User: Which surface of Exosporium protein C does this nanobody cover?

Target: MTQLLDARTSTNITLATPLFPVDSFLFQNPTLVGQIGLNVAADTEGVIRVKLEGQIGVFIVAENAFSPVMQITIVRGDQPTDPLVSTTFVQFLPAEVGPKSIAIEAADFNVQAPESGVLVYTMYATSQSEDMGRPGPECLTGVAVTD

Starting nanobody: QVQLVESGGGLVQPGGSLRLSCAASGSIFQNSTNGWYRQAPGKQRELVAHINVLDTREYADSVKGRFTISRDNAKNTVYLQMNSLKPEDTAVYYCNEPPFWVPGSGSGSGDDYSSWGQGTQVTVSS

Folding the sequences together gives this model.
């Protein structure tokens, strides 16, 4: 019997429109773009599953010499070194500029109930290109269930 | 983190061929990215060939059709096969890996394009 444990949504407030200068960028080091904490009691029994959905709004401010690649990673935890849930690469054409919206779906299966009672997921983004602005939106949602 | 060492340069006549190697030491990245650059005396360093984590290969117009980039993940090595060499190809060739984060092993280092090796000299003399 599947039972809902918790559902959470995070909305990062880093937001700019195309009509304003983009002043925050993704480059090299993983940047936190979403984080949620799901209430999962430490004594939860059954097979814990989590469905995750994320959205990242970016803005390519200039053309690139070669195709740039963006990496989006979700970990179970609050540090970049925590267990990997998913990683996705998105490639753009060299001549692409302007706003882009990236949607990510991920799942975590057979998750161990955390001793803290809070199951944390963190979404990070980075880019090869110095020209990847992050005007937003940036959000992460998660739903935890047990069977 | 990863250290990159260039080799395979030399002196060659116009129309000749060389294969450059960029060998990684230290940890292994399955999703690594690599670019070959060159710099002639008095000129700015230019990107010549690039292979990304998705195996997309791209070339500067000046070398397209003559140069081929490839990767051997088992050996942690990226190659640049240079055919039909011209005097204009004379330069020091460098490889550089744009940093990508390696999940589960730690955050990527702060190393970026500013961390260059000694390179390998290619001379095409008439």
């Amino acid at each position: 019997m599947t039972q809902l444990l918790d559902a959470r949504t995070s909305t990062n407030i880093t937001l700019a429109t195309p009509l304003f200068p983009v002043d925050s960028f993704l480059f090299q080091n993983p940047t936190l773009v979403g984080q949620i904490g799901l209430n999962v009691a430490a004594d939860t029994e059954g097979v814990i599953r989590v469905k995750l959905e994320g959205q990242i709004g970016v803005f390519i401010v200039a053309e690139n010499a070669f195709s740039p690649v963006m990496q989006i990673t979700i970990v179970r935890g609050d540090q970049p070194t925590d267990p990997l849930v998913s990683t996705t690469f998105v490639q753009f054409l060299p001549a692409e500029v302007g706003p882009k919206s990236i949607a990510i779906e991920a799942a975590d299966f057979n998750v161990q109930a955390p001793e803290s009672g809070v199951l944390v997921y963190t979404m990070y983004a980075t880019s090869q290109s110095e020209d990847m602005g992050r005007p937003g939106p940036e959000c992460l949602t998660g739903v935890a269930v047990t069977d | 983190q990863v250290q990159l060492v260039e080799s395979g340069g030399g002196l060659v006549q116009p129309g000749g061929s060389l294969r450059l190697s960029c060998a990684a030491s230290g940890s292994i990245f399955q999703n690594s990215t690599n670019g070959w650059y060159r710099q002639a005396p008095g000129k700015q360093r230019e990107l010549v060939a690039h292979i990304n984590v998705l195996d997309t290969r791209e070339y500067a117009d000046s070398v397209k059709g003559r140069f081929t980039i490839s990767r051997d993940n088992a050996k942690n090595t990226v190659y640049l096969q240079m055919n039909s060499l011209k005097p204009e190809d004379t330069a020091v060739y460098y490889c550089n890996e744009p940093p990508f984060w390696v999940p589960g092993s730690g955050s990527g280092s702060g190393d970026d394009y500013s961390s260059w090796g000694q390179g390998t000299q290619v001379t095409v003399s008439s």

Expert: It covers a face of beta strands, including target Val69, Gln71, Phe89 and Gln91, and the neighbouring loops. CDR2 lies along target Phe66, Ser67 and Gln91, CDR1 meets target Gln128, and CDR3 stretches toward target Pro30 and Pro80. All structures here are models, and all effects on binding are computed from them rather than measured. Numbering is sequential along each chain, not by an antibody scheme.

User: With the starting design as incumbent, what does Leu54Val+Trp101Met+Asp112Asn do?

Expert: It ranks worse. In the incumbent, binder Leu54 rests against target Phe89 and Gln91, and binder Trp101 sits among target Pro30, Thr73, Pro80 and Tyr124. Binder Asp112 has no steady partner. The variant cannot be placed reliably, so lost hydrophobic surface is only a plausible cause.

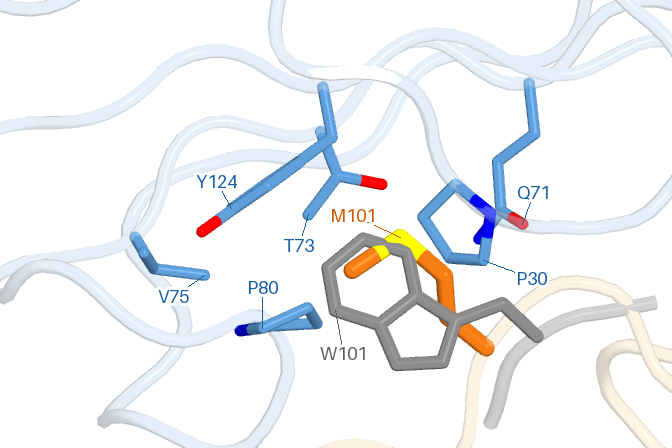
Trp101Met is shown with the old side chain gray, the new one orange, and target residues including Pro30, Thr73 and Tyr124 blue. Throughout, dashed lines are the polar contacts of just the one model drawn; some don't hold up in repeat predictions, and the text doesn't count them.

User: What about Leu54Arg+Phe100Tyr+Pro103Tyr+Asp111Glu?

Expert: Predicted affinity falls, and the binding geometry becomes uncertain. Binder Phe100 normally lies against target Val69, Gln71, Phe89 and Gln128, binder Pro103 meets target Leu84, and binder Asp111 grazes target Gln28. Adding charge at 54 and a hydroxyl at 100 may suit the greasy patch around target Phe89 poorly.

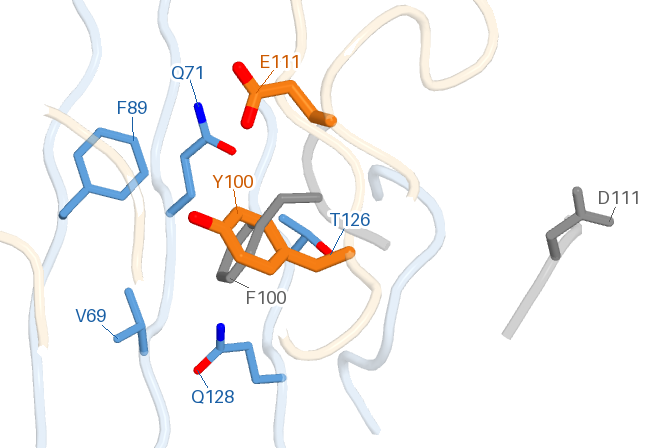
Phe100Tyr and Asp111Glu appear with target Val69, Gln71, Phe89 and Gln128.

User: And Asn31Thr+Asn52Tyr+Pro99Gly+Ser107Glu?

Expert: This is predicted to be deleterious. Of these binder residues, only Asn52 is firmly engaged, touching target Val69 and hydrogen bonding to target Gln91. Tyrosine may be too large there, though four swaps and no dependable model leave the cause open.

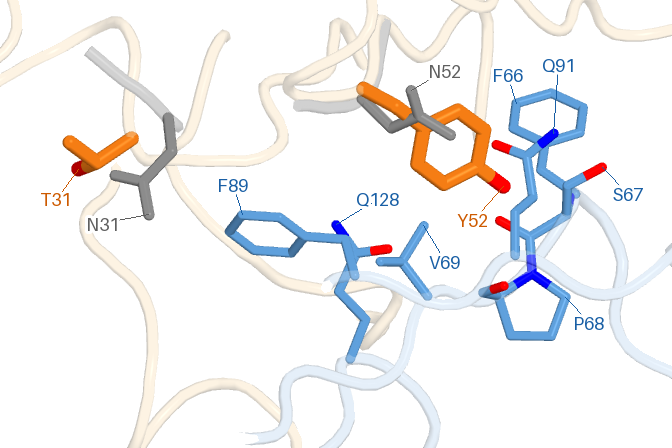
Asn52Tyr and Asn31Thr are overlaid on the incumbent's pose, with target Val69, Phe89 and Gln91.

User: How does Pro103Lys+Gly104Ile+Ser109Lys fare?

Expert: It ranks worse, with no clear placement. Binder Pro103 originally contacts target Leu84, while binder Gly104 skims target Pro80 and Thr81, and binder Ser109 skims target Asn29. Proline and glycine have unusual backbone preferences, so replacing both may reshape CDR3.

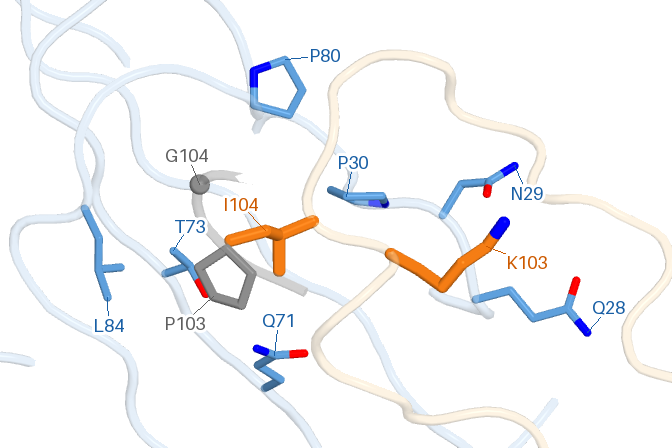
Gly104Ile and Pro103Lys are superimposed on the incumbent's pose, with target Pro30, Pro80 and Leu84.

User: What does Phe100Leu do alone?

Expert: It is predicted to be neutral, so the incumbent stays. Leucine keeps target Phe89 and Gln128 but loses target Val69 and Gln71, and binder Thr33 no longer presses against that same Gln128. A smaller hydrophobic residue apparently does enough here.

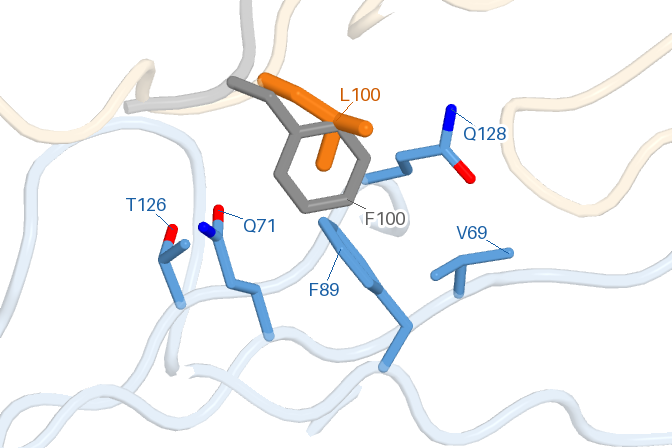
Phe100Leu is drawn with target Val69, Gln71, Phe89 and Gln128.

User: And Val53Thr?

Expert: Predicted affinity falls. Binder Val53, in CDR2, leans on target Phe89, and the variant has no trustworthy pose. Threonine is nearly the same shape but trades a methyl for a hydroxyl, suggesting that this ring prefers a nonpolar neighbour.

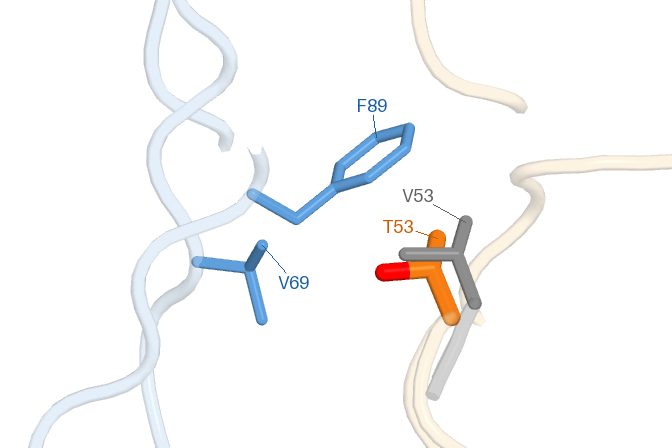
Val53Thr appears beside target Val69 and Phe89.

User: What happens with Thr56Ser+Glu58Gln+Trp101Phe?

Expert: The variant ranks worse. In the incumbent, binder Thr56 hydrogen bonds to target Gln91, and binder Glu58 touches target Phe66 while bonding to the backbone and side chain of target Ser67. Phenylalanine may underfill the site of binder Trp101, but the new contacts are uncertain and any of these conservative swaps could be responsible.

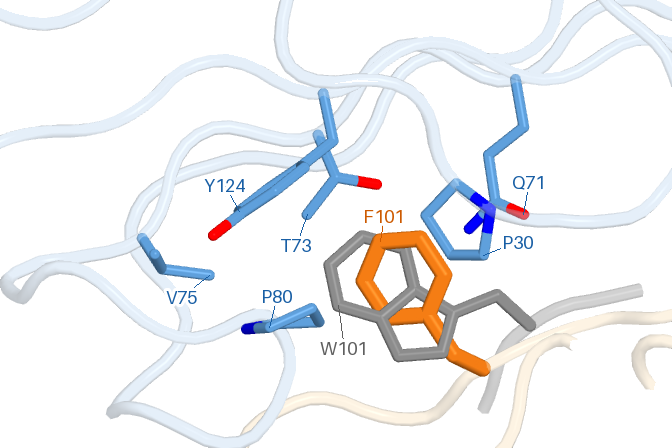
Trp101Phe is shown among target Pro30, Thr73, Pro80 and Tyr124.

User: What about Tyr113Lys?

Expert: It is predicted to be deleterious. Binder Tyr113, in CDR3, has no consistent target contact in the incumbent, and the variant settles into no convincing position. The contacts do not explain this result.

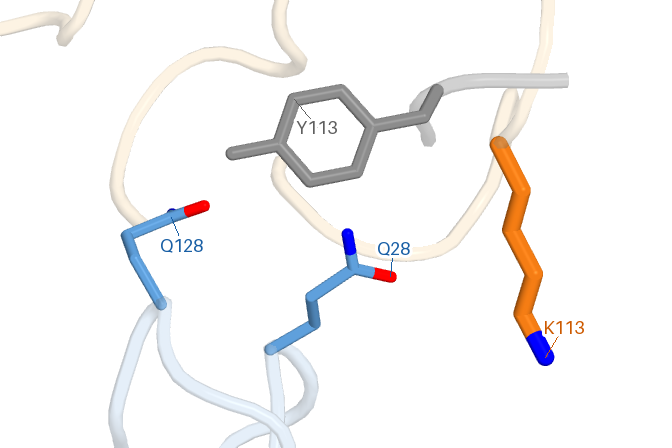
Tyr113Lys is drawn with target Gln28 and Gln128.

User: And Asn52Phe?

Expert: It ranks worse and cannot be positioned with confidence. Phenylalanine cannot reproduce the hydrogen bond from binder Asn52 to target Gln91, and its ring may crowd target Val69.

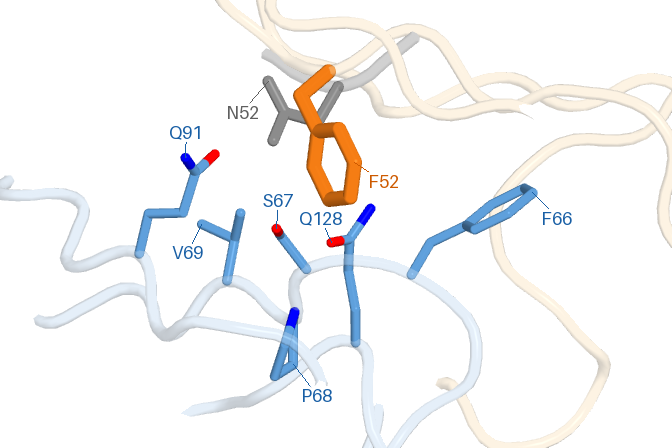
Asn52Phe is laid over the incumbent's pose, near target Ser67, Val69 and Gln91.

User: How about Pro99His+Phe100Leu+Asp112Leu?

Expert: Predicted affinity falls, leaving no reliable pose. Since Phe100Leu alone is neutral, the other swaps or the combination probably account for it. Neither binder Pro99 nor Asp112 steadily touches the target, so the contacts offer no explanation.

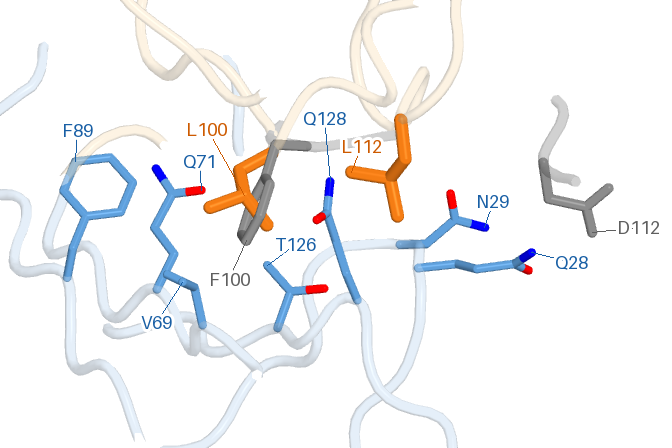
Phe100Leu and Asp112Leu appear with target Gln28, Val69, Phe89 and Gln128.

User: What does Thr33Asn+His50Met+Thr56Asp+Trp101Phe do?

Expert: It ranks worse. It alters binder Thr33 and Thr56, which hydrogen bond to target Gln128 and Gln91 respectively, along with binder His50 against target Phe66 and the broadly engaged binder Trp101. The resulting interface is unresolved, and no single swap can be blamed.

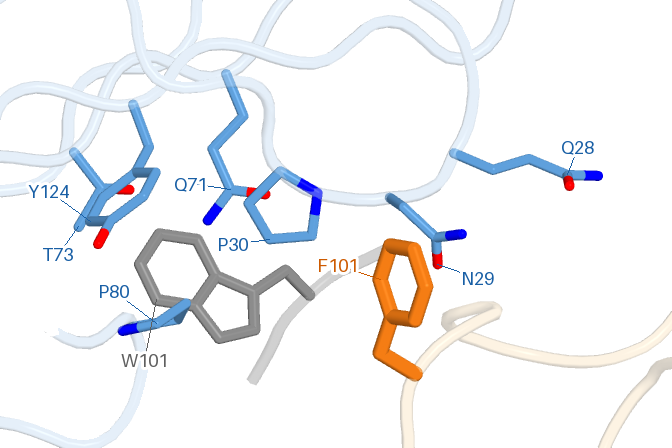
Trp101Phe is overlaid on the incumbent's pose, among target Pro30, Pro80 and Tyr124.

User: And His50Leu by itself?

Expert: The swap is predicted to be deleterious. Binder His50, in CDR2, sits against target Phe66, whereas the variant's placement is doubtful. A flat, partly polar ring may fit there better than a branched aliphatic chain.

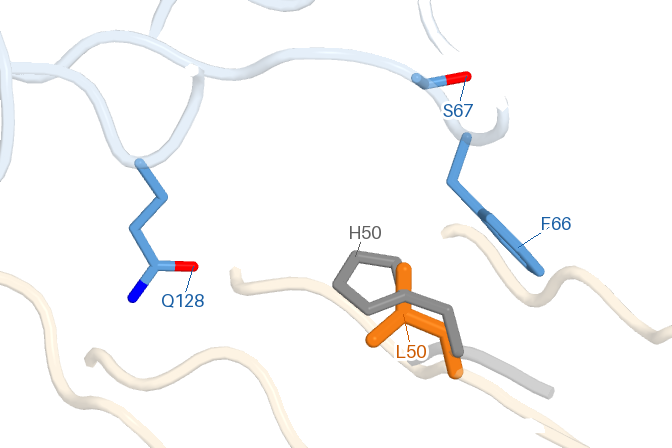
His50Leu is shown with target Phe66, Ser67 and Gln128.

User: What about Pro99Arg+Gly106Pro+Ser107Pro?

Expert: It ranks better and becomes the incumbent. Binder Gly106 and Ser107 only brush target Thr81, but Pro106 rests on it and Pro107 lies against target Pro30 and Pro80. Binder Pro103 gains target Gln71, while binder Arg99 just reaches target Gln28. The prolines plausibly add nonpolar contact and stiffen a flexible stretch of CDR3, though no swap is isolated.

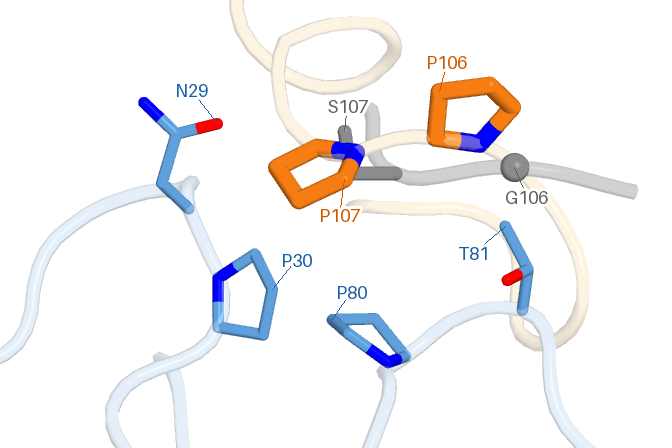
Ser107Pro and Gly106Pro appear with target Asn29, Pro30, Pro80 and Thr81.

User: On that background, what does Pro98Asn do?

Expert: Predicted affinity rises sharply, and the swap is carried forward. Binder Pro98 hardly meets target Gln128, whereas Asn98 forms a backbone hydrogen bond to it. Binder Tyr113 now touches and hydrogen bonds to target Asn29, although binder Pro103 loses target Gln71. Removing proline frees the backbone and restores its amide hydrogen, which may let CDR3 seat more closely.

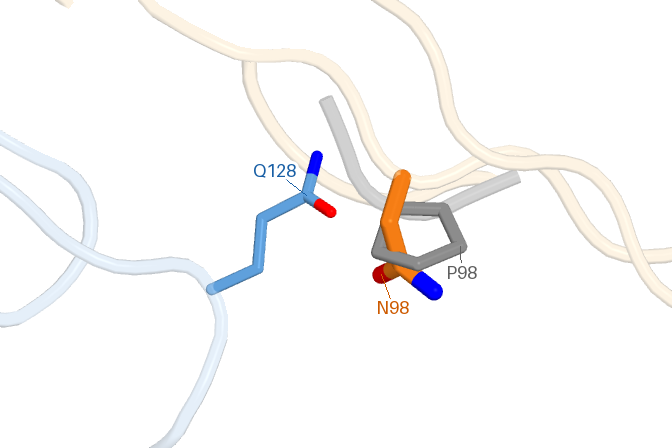
Pro98Asn is drawn beside target Gln128.

User: How does Thr33Ser+Glu58Asn+Ser105Arg+Tyr113Leu compare?

Expert: It ranks about the same and is not kept. Binder Ser33 and Asn58 preserve the hydrogen bonds to target Gln128 and Ser67, and binder Arg105 remains peripheral. Binder Leu113 still touches target Gln28 and Asn29 but loses the hydrogen bond. New CDR2 contacts with target Ser67 and Val69 may offset that loss.

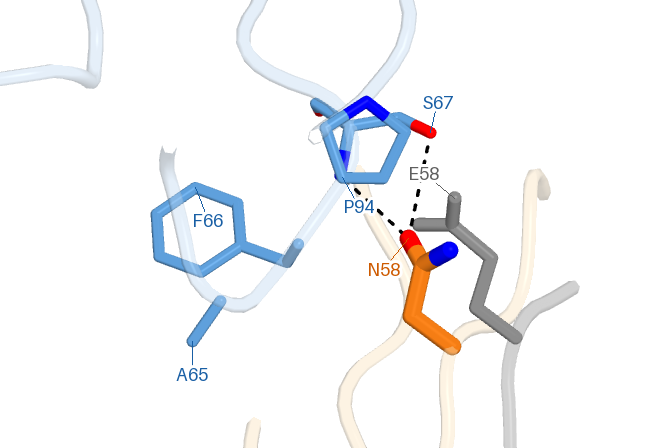
Glu58Asn appears with target Ala65, Phe66, Ser67 and Pro94.

User: And Asn52His?

Expert: It ranks far worse, with no credible pose. Binder Asn52 hydrogen bonds to target Gln91 in the incumbent. Histidine can form such bonds too, so, taken with the tyrosine and phenylalanine variants, this suggests that a ring is the wrong shape for the space.

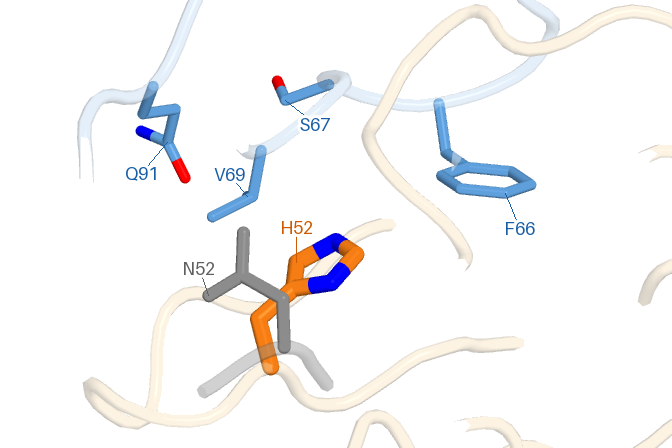
Asn52His is superimposed on the incumbent's pose, near target Ser67, Val69 and Gln91.

User: What happens with His50Lys+Glu58Trp+Tyr113Leu?

Expert: Predicted affinity falls. Binder Lys50 keeps target Phe66. Binder Trp58 lies on target Ala65 and Phe66 and bonds to the Ala65 backbone, but gives up target Ser67, while binder Leu113 loses target Asn29. Those lost polar contacts may outweigh the gains, which include binder Val53 reaching target Val69.

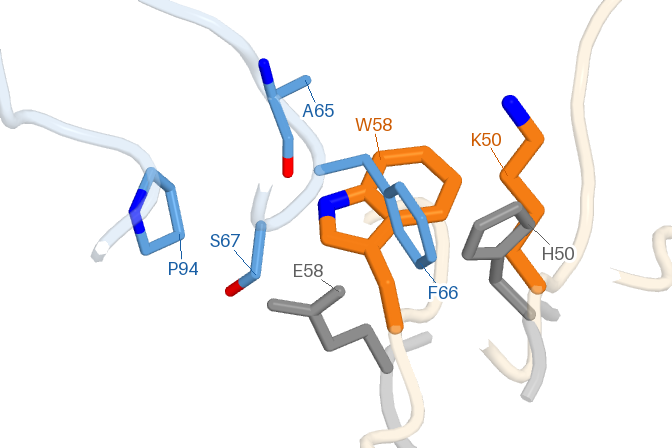
Glu58Trp and His50Lys are shown with target Ala65, Phe66 and Ser67.

User: What about Asn31Tyr+Glu58Asp+Gly108Pro+Gly110Arg?

Expert: This is predicted to be beneficial and becomes the incumbent. Binder Tyr31 contacts target Phe89, as Asn31 does by this stage, and the shorter binder Asp58 retains the hydrogen bonds to target Ser67. Binder Pro108 loses a backbone bond to target Asn29, and binder Arg110 only skims the surface. The gains lie elsewhere: binder Asn52 bonds to the target Ser67 backbone, binder Val53 meets target Val69, and the binder Arg99 backbone bonds to target Gln128. This suggests a closer overall fit that cannot be credited to one swap.

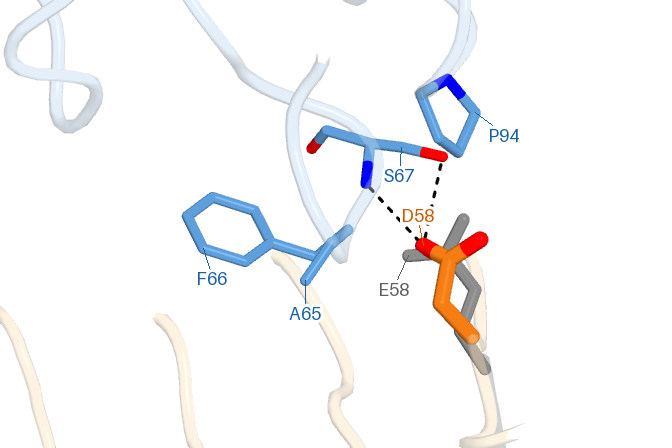
Glu58Asp is drawn with target Ala65, Phe66, Ser67 and Pro94.

User: Which design ranks best overall?

Expert: The current incumbent, which ranks far better than the start and has a confidently modelled interface. It carries Asn31Tyr+Glu58Asp+Pro98Asn+Pro99Arg+Gly106Pro+Ser107Pro+Gly108Pro+Gly110Arg.

Final nanobody: QVQLVESGGGLVQPGGSLRLSCAASGSIFQYSTNGWYRQAPGKQRELVAHINVLDTRDYADSVKGRFTISRDNAKNTVYLQMNSLKPEDTAVYYCNENRFWVPGSPPPSRDDYSSWGQGTQVTVSS

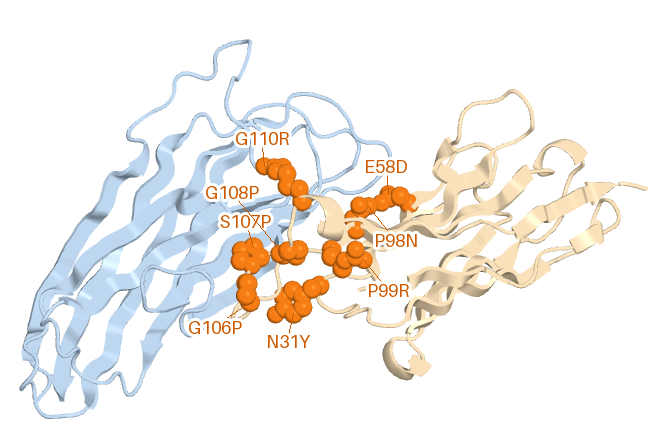
The final complex shows the target pale blue and the binder pale orange, with side chains that differ from the start as orange spheres.

User: What does this target want from a binder?

Expert: The predictions favor nonpolar cover over the strands, bordered by hydrogen bonds. Binder Val53, Leu54 and Phe100 cover the patch at target Val69 and Phe89, with leucine tolerated at 100. Binder Trp101 spans the site around target Pro30 and Tyr124, and its smaller replacements appear only in combinations that rank worse.

In CDR2, they favor binder His50 against target Phe66, compact binder Asn52 and Thr56 bonding to target Gln91, and a polar side chain at 58 that bonds to target Ser67, as aspartate, glutamate and asparagine do. In CDR3, the clearest single gain is asparagine for proline at 98, whose backbone joins binder Thr33 in holding target Gln128. Binder prolines at 106 and 107 are favored as part of a group, and binder Tyr113 engages target Gln28 and Asn29.

The predictions argue against rings at binder position 52, threonine at 53, leucine at 50 and lysine at 113. With less certainty, they also disfavor shrinking binder Trp101 or trading the hydrogen bonds to target Ser67 for bulk.